# Fitting a helical minibinder to a WhiB regulator

This site poses a problem of mixed chemistry. Nonpolar side chains lie among charged residues and open stretches of backbone, so a partner has to exclude water from the greasy parts without stranding the polar ones. The target was a WhiB family transcriptional regulator from Candidatus Saccharibacteria, possibly a single domain of it, and the binder was an 84-residue minibinder.

Target sequence: MGLFRGAAIHEINLQNSARATANPSLGGGWQGKAACGSGDIELFLPPESGKIRKERAERAKKICRKCPVLRECLEDALEKGLNNESDGVLGGMTPRERREFIKSNGKNLD

Starting binder: SDLEKLIKKLDKELGGSFLSRLVKNLANGHSFAAIRSAIHQIVRRFAKKNGIKDPSIRRELRKYLIRRLRKELRKHRRRRRKSQ

Predicted structure:
């Protein structure tokens, strides 16, 4: 198996093997640069029910405003349709704010 | 098709140490964005393997994993406080 074949087979095997579900990639792309780190994880976990409290949302947004990959995060959330109350603050927006953004702009960022 | 049965199957495939490993990765500097991406990858792969096409079922599986992650984070924080 060559290097390129090994990489392709590895991805296919991850999708189809017993280990694929349990071994996700954590070190990829823009996510590695995000500011939502270990000390503030509770702010980014969605509420178990209902809407996120305004105080929590504002604390999470303060961190997001300093995030170097804020645009990438918002684009990802919009592309994946993460606009349910169970999705929490992503890309500096609550789910309600993302829904309103989509109504006004579609999924495209200016 | 029963969500509870799918959740039990997902737990078996992840294994007992999976969520504690995610908590350790958060403690070691991985962002929540990275952990969220990992949860999405897990649910996407599980859904593909099991023929799950309904987005609402995928959302419920993600909610389950987040609930479990929250429990592990609470355990992790309690252990750190007691060791201080």
């Amino acid at each position: 198996m060559g290097l390129f074949r090994g990489a392709a087979i590895h991805e296919i095997n991850l999708q189809n093997s017993a280990r694929a579900t349990a071994n996700p990639s954590l070190g990829g792309g823009w996510q590695g640069k995000a500011a939502c780190g270990s000390g503030d994880i509770e702010l980014f976990l969605p509420p178990e029910s209902g809407k996120i409290r305004k105080e929590r949302a504002e604390r999470a947004k303060k961190i997001c405003r300093k995030c170097p990959v804020l645009r990438e995060c918002l684009e990802d959330a919009l592309e994946k349709g993460l606009n349910n109350e169970s999705d929490g603050v992503l890309g500096g927006m609550t789910p309600r704010e993302r829904r309103e953004f989509i109504k006004s702009n579609g999924k495209n960022l200016d | 098709s029963d969500l509870e049965k799918l959740i039990k199957k997902l737990d078996k495939e992840l294994g007992g140490s999976f969520l504690s490993r995610l908590v350790k990765n958060l403690a070691n500097g991985h962002s929540f964005a990275a952990i969220r991406s990992a949860i999405h990858q897990i649910v996407r792969r599980f859904a593909k393997k099991n023929g799950i096409k309904d987005p609402s079922i995928r959302r419920e599986l993600r909610k389950y994993l987040i609930r479990r992650l929250r429990k592990e984070l609470r355990k992790h924080r309690r252990r750190r406080r007691k060791s201080q």

All structures and binding effects here, however plausible, were computed rather than measured. Residues belong to the binder unless identified as the target's.

## Step 1: F32→K and R36→V

In silico, F32→K with R36→V, both in helix 3, lowered affinity sharply. F32 had rested against target I41, F44 and L45 and shared a backbone hydrogen bond with target C36. Lysine bonded to the backbone of target F44 but let go of the others, while position 36 moved from target L90 to L82. A charge in such nonpolar surroundings probably hurt, although neither substitution was isolated. Both were discarded.

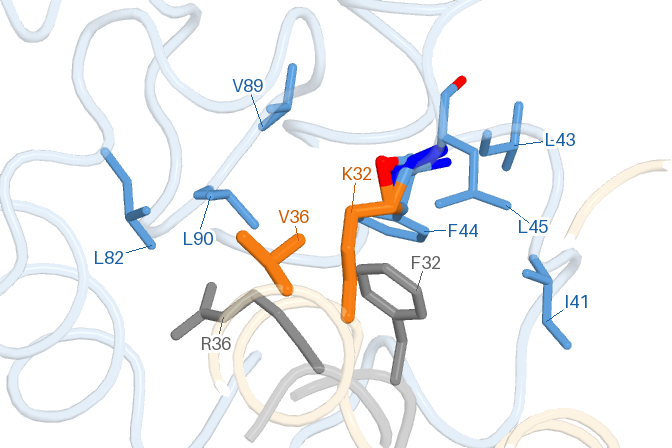
F32→K and R36→V near target F44, L45, L82 and L90, with old side chains gray, new ones orange and target residues blue. These views use one predicted model apiece and draw its polar contacts as dashes; some don't hold up in repeat predictions, and the text doesn't count them.

## Step 2: E13→D, A34→S and I42→A

E13→D, A34→S and I42→A were evaluated together, and the predicted effect was neutral. In helix 1, the shorter aspartate lost a hydrogen bond to target T21. In helix 3, A42 gave up target T21 and P24, while S34 bonded to the backbone of target Q31. Gains and losses may have cancelled as the binder shifted. The starting design remained the running best.

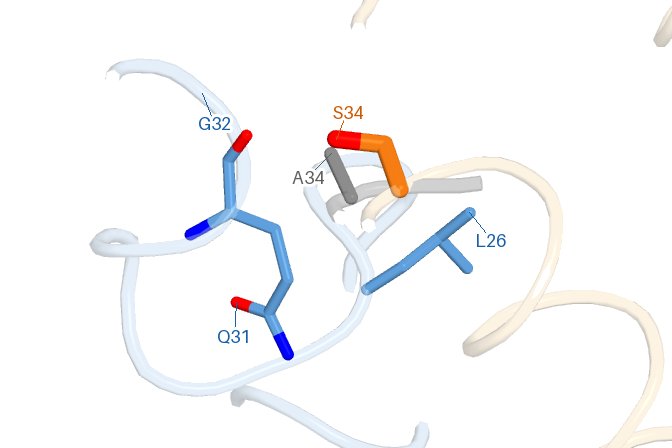
A34→S beside target L26, Q31 and G32.

## Step 3: L14→K, Q41→M and R45→W

Applied to the running best, L14→K, Q41→M and R45→W left modelled binding about the same and were not kept. Position 14 in helix 1 lost target T21 and A22, and the helix 3 substitutions removed hydrogen bonds to the target backbone. W45 settled against target L14 in a shifted pose, perhaps compensating.

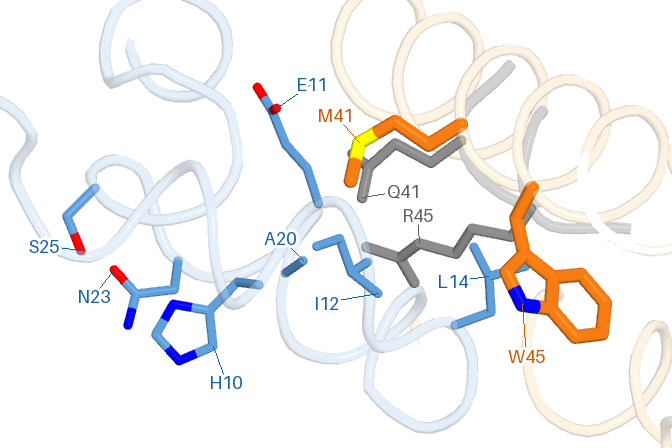
R45→W and Q41→M with target L14, A20, N23 and S25.

## Step 4: A33→P and S37→N

The binder with A33→P and S37→N was predicted to outbind the running best and replaced it. A33 had touched target W30 and Q31; proline nestled among target W30, A34, C36 and C73. Position 37 exchanged contact with target Q31 for a hydrogen bond to target K80. Proline is well tolerated in a helix's first turn, and its ring plausibly suited this nonpolar recess, but the credit belongs to the pair.

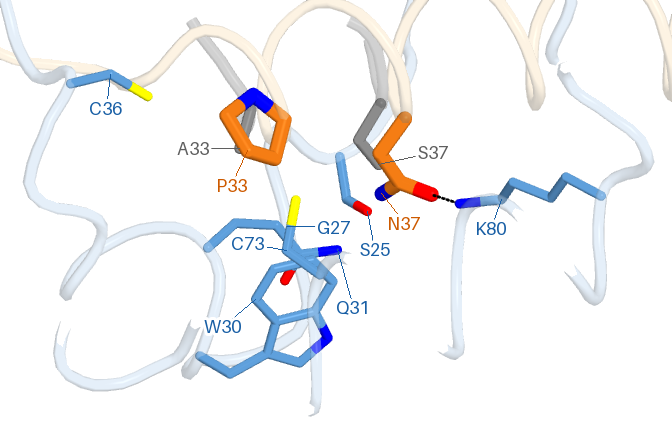
A33→P and S37→N with target W30, C36, C73 and K80.

## Step 5: R21→Y and A34→S

By computation, R21→Y with A34→S did not alter affinity, and neither was retained. In helix 2, tyrosine reached target L26, where arginine had lacked a stable partner. S34 turned from target Q31 to bond with the backbone of that same leucine. These added contacts do not explain the flat result.

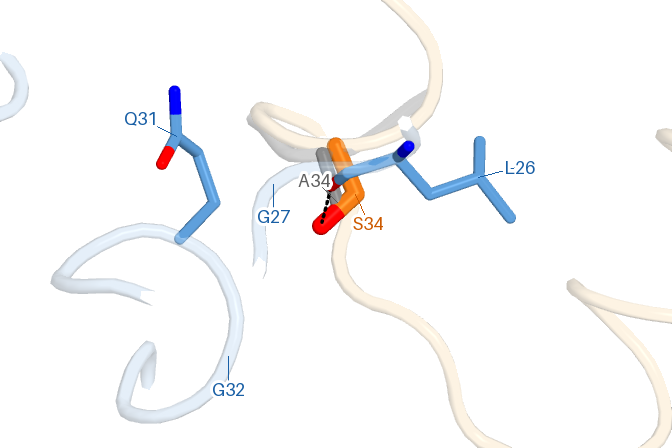
A34→S near target L26, G27 and Q31.

## Step 6: I42→S and R67→N

For I42→S with R67→N, the binding prediction was unfavorable, and the pair was dropped. Serine lost isoleucine's contacts with target T21 and P24, and neighboring Q41 and R45 lost hydrogen bonds to the target backbone. R67, in helix 4, had only grazed target E48. Since alanine at 42 had been tolerated in step 2, lost bulk alone is a poor explanation; serine's polarity or the accompanying substitutions may have mattered.

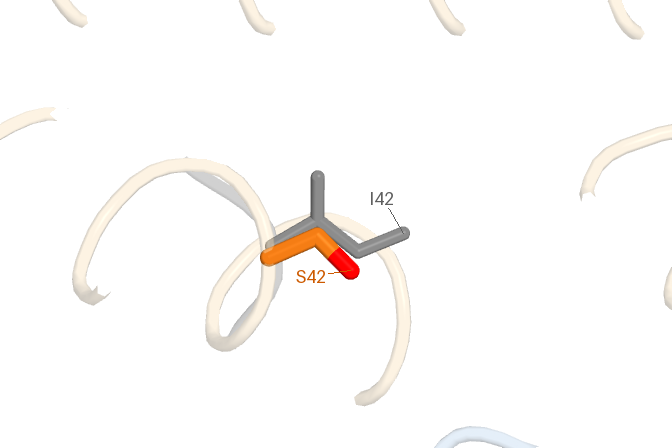
I42→S, with the old binder laid onto the new pose and no target residue near enough to draw.

## Step 7: G29→L and P33→M

Introduced into the running best, G29→L and P33→M strongly disfavored predicted binding and were rejected. Leucine, in the loop before helix 3, found no lasting partner. Methionine reached most of proline's neighbors, but the binder moved and F32 lost target L90. Replacing a flexible glycine and a rigid proline may have disturbed the turn into the helix.

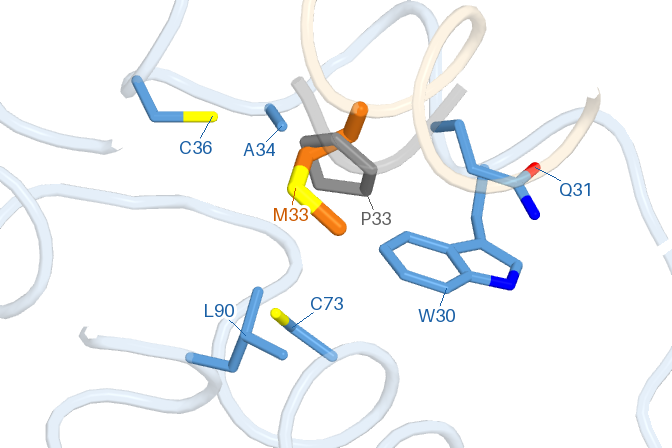
P33→M among target W30, C36, C73 and L90, with the old binder laid onto the new pose.

## Step 8: L26→I, A34→S and H40→Y

With L26→I, A34→S and H40→Y, the binder surpassed the running best in predicted affinity, and all three were carried forward. I26, in helix 2, firmed up a marginal contact with target I41. The larger Y40 spanned target K80 and L82, where histidine had met only the lysine, and S34 stayed against target Q31. The binder also shifted, bringing F32 against target G88 and V89, so the benefit may have come from its overall seating.

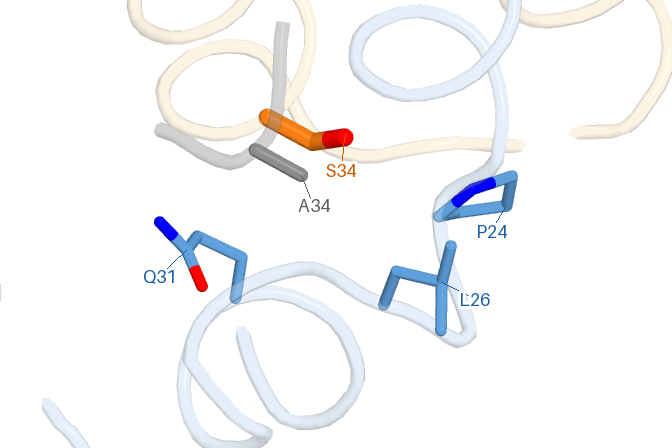
A34→S with target P24, L26 and Q31.

## Step 9: N25→A and Q41→N

In silico, N25→A and Q41→N left affinity essentially unchanged and were set aside. In helix 2, position 25 traded a hydrogen bond to the backbone of target A22 for nonpolar contact with target L26, apparently an even exchange. Position 41 only skimmed the target before and after, despite a change in pose.

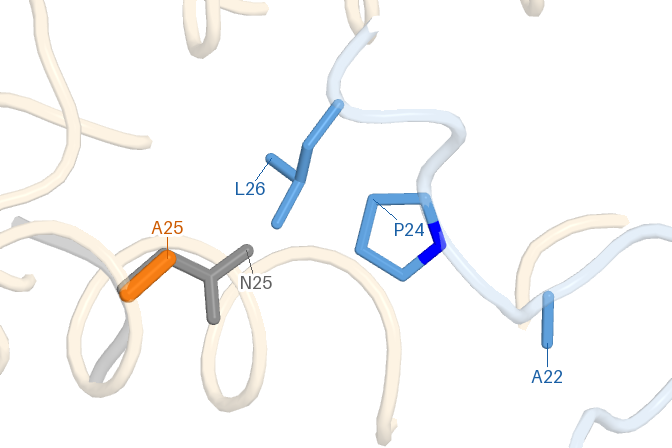
N25→A beside target A22, P24 and L26.

## Step 10: R36→M and R45→V

R36→M and R45→V were assessed together, and the computed verdict was favorable, giving a new running best. M36 surrendered arginine's salt bridge to target D87 and hydrogen bond to target S86, yet stayed against target D87 and L90. Farther along helix 3, position 45 moved from target S17 to target L14. Both new side chains thus met leucines, and burying them presumably cost less than stripping water from arginines.

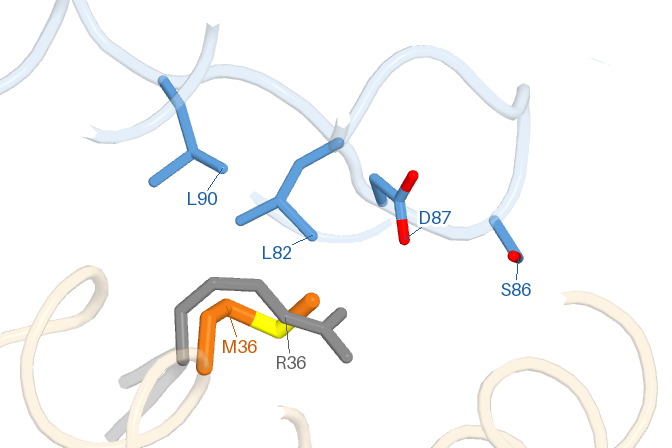
R36→M with target L82, S86, D87 and L90.

## Step 11: K63→R and I66→V

Applied to helix 4, K63→R and I66→V were predicted to be binding-neutral and were not adopted. Arginine preserved both the charge and the contact with target S86, while the smaller valine drew back from that serine. The contact from position 66 seemed to contribute little.

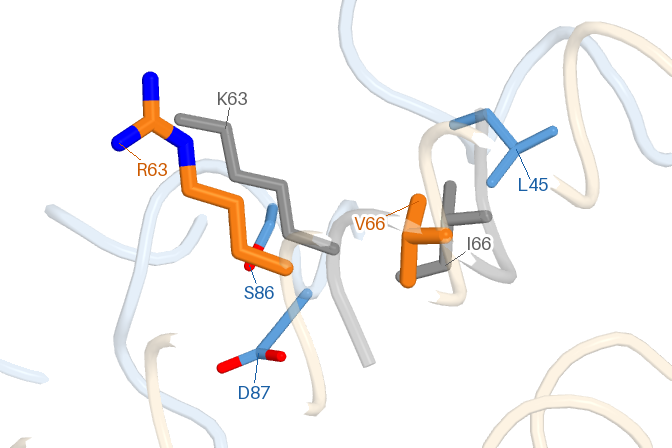
I66→V and K63→R near target L45, S86 and D87.

## Step 12: S31→K and I66→Y

The binder with S31→K and I66→Y matched the running best in modelled affinity without displacing it. In the loop, K31 swapped serine's hydrogen bond to the backbone of target Q31 for bonds to target G32 and A34. Y66 left target S86 for L45 and P46. Meanwhile F32, P33 and M36 each lost some contact, possibly offsetting the gains.

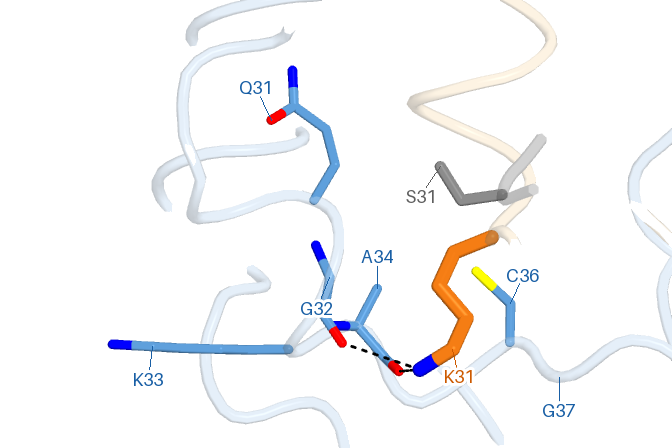
S31→K alongside target Q31, G32, A34 and C36.

## Step 13: F18→H, F32→S and L73→A

Computed affinity fell steeply with F18→H, F32→S and L73→A, so none was kept. F32 had filled a pocket lined by target I41, F44, L45, G88, V89 and L90; serine reached only target F44. H18 in helix 2 lost target A18, and A73 in helix 4 receded from target E42. Emptying the pocket was the likeliest cause, though all three removed contact.

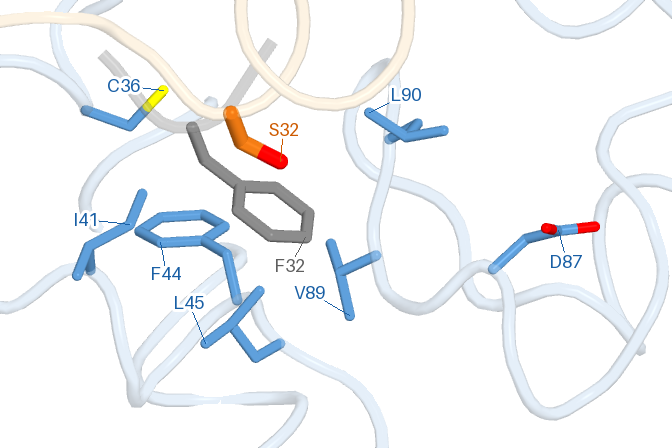
F32→S amid target I41, F44, L45, V89 and L90.

## Step 14: R21→K, S34→N and R70→A

The prediction for R21→K, S34→N and R70→A was neutral, and the running best stood. K21 met target A22, and N34 leaned on target Q31. In helix 4, alanine erased R70's hydrogen bonds to the backbone of target L45 and P46. R70 had also lain close to target R56, however, so relief of charge repulsion may have repaid the loss.

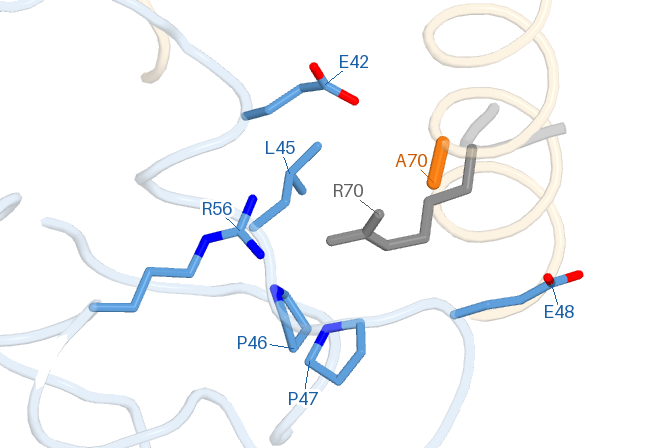
R70→A with target L45, P46, E48 and R56.

## Step 15: E13→F, S31→L and F32→L

Added to the running best, E13→F, S31→L and F32→L disfavored modelled binding and were discarded. Position 13 lost target L14, and L31 gained loop contacts but forfeited the hydrogen bond to target Q31. Within the pocket, L32 retained only target F44 and L90. This suggests that position 32 needed size and shape as well as hydrophobicity, although the other substitutions may have contributed.

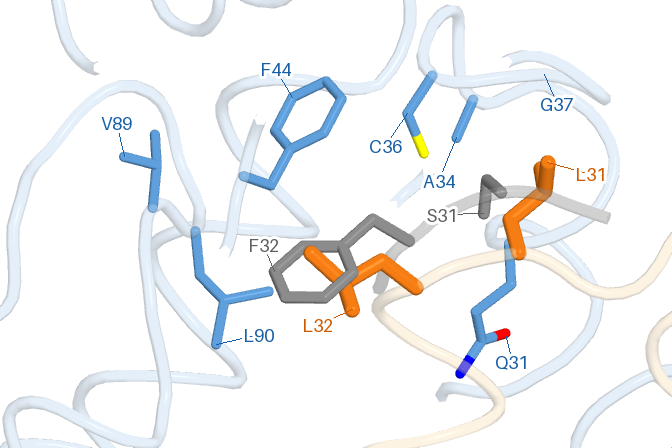
F32→L and S31→L near target Q31, C36, F44 and L90.

## Step 16: H30→I and K48→T

A binder carrying H30→I and K48→T was predicted to equal the running best, which stayed in place. Loop residue 30 lay against target P24 with either side chain, and position 48 in helix 3 engaged nothing in either form, consistent with the unchanged result.

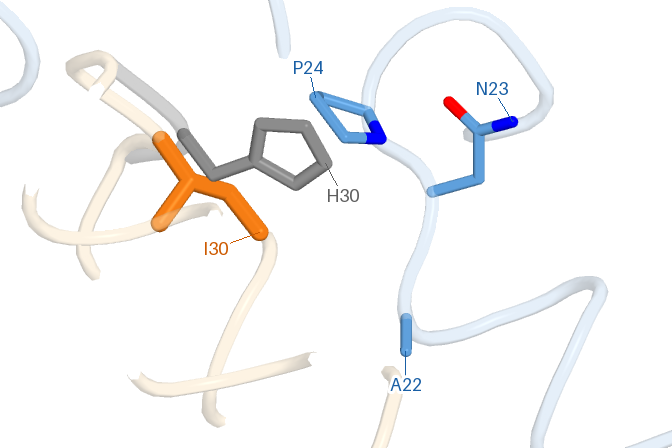
H30→I beside target A22, N23 and P24.

## Step 17: A38→L, Y40→E and R77→H

In silico, A38→L, Y40→E and R77→H lowered affinity and were not retained. L38 remained at the fringe of the interface. E40 lost most of tyrosine's contact with target K80 and formed no salt bridge, despite its complementary charge. In helix 4, H77 reduced a salt bridge with target E42 to a hydrogen bond. Either loss could have been responsible.

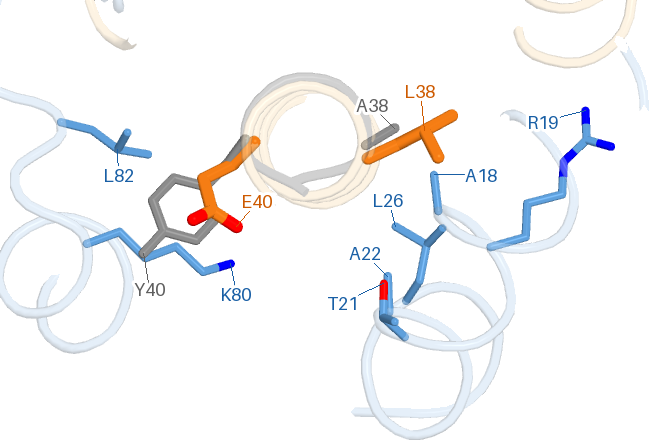
A38→L and Y40→E with target A18, A22, K80 and L82.

## The final design

The best design overall came from step 10. It combined L26→I, A33→P, A34→S, R36→M, S37→N, H40→Y and R45→V, had a confidently modelled interface, and was predicted to bind far better than the start.

Final binder: SDLEKLIKKLDKELGGSFLSRLVKNIANGHSFPSIMNAIYQIVRVFAKKNGIKDPSIRRELRKYLIRRLRKELRKHRRRRRKSQ

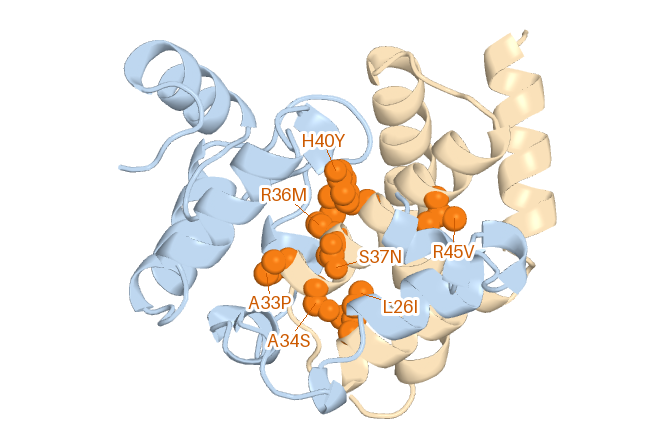
The final complex, with the target pale blue, the binder pale orange and side chains that differ from the start as orange spheres.

## What this target wants

Because substitutions always came in groups, preferences at single positions are inferences. The predictions favored a nonpolar anchor at the start of helix 3: phenylalanine at 32 in the pocket around target F44 and L90, and proline at 33 against target W30, C36 and C73. Along that helix they favored methionine at 36, asparagine and tyrosine at 37 and 40 facing target K80, and nonpolar residues at 42, 45 and 46 around target L14. I26 covered target I41, while R62, R74 and R77 paired with target D87, E48 and E42, respectively.

Positions 21, 25, 30, 63, 66 and 70 tolerated change, and extra contacts there brought no predicted gain. The predictions argued against a charged or smaller residue at 32, replacing G29 and P33 together and, more tentatively, serine at 42 or giving up Y40 together with R77.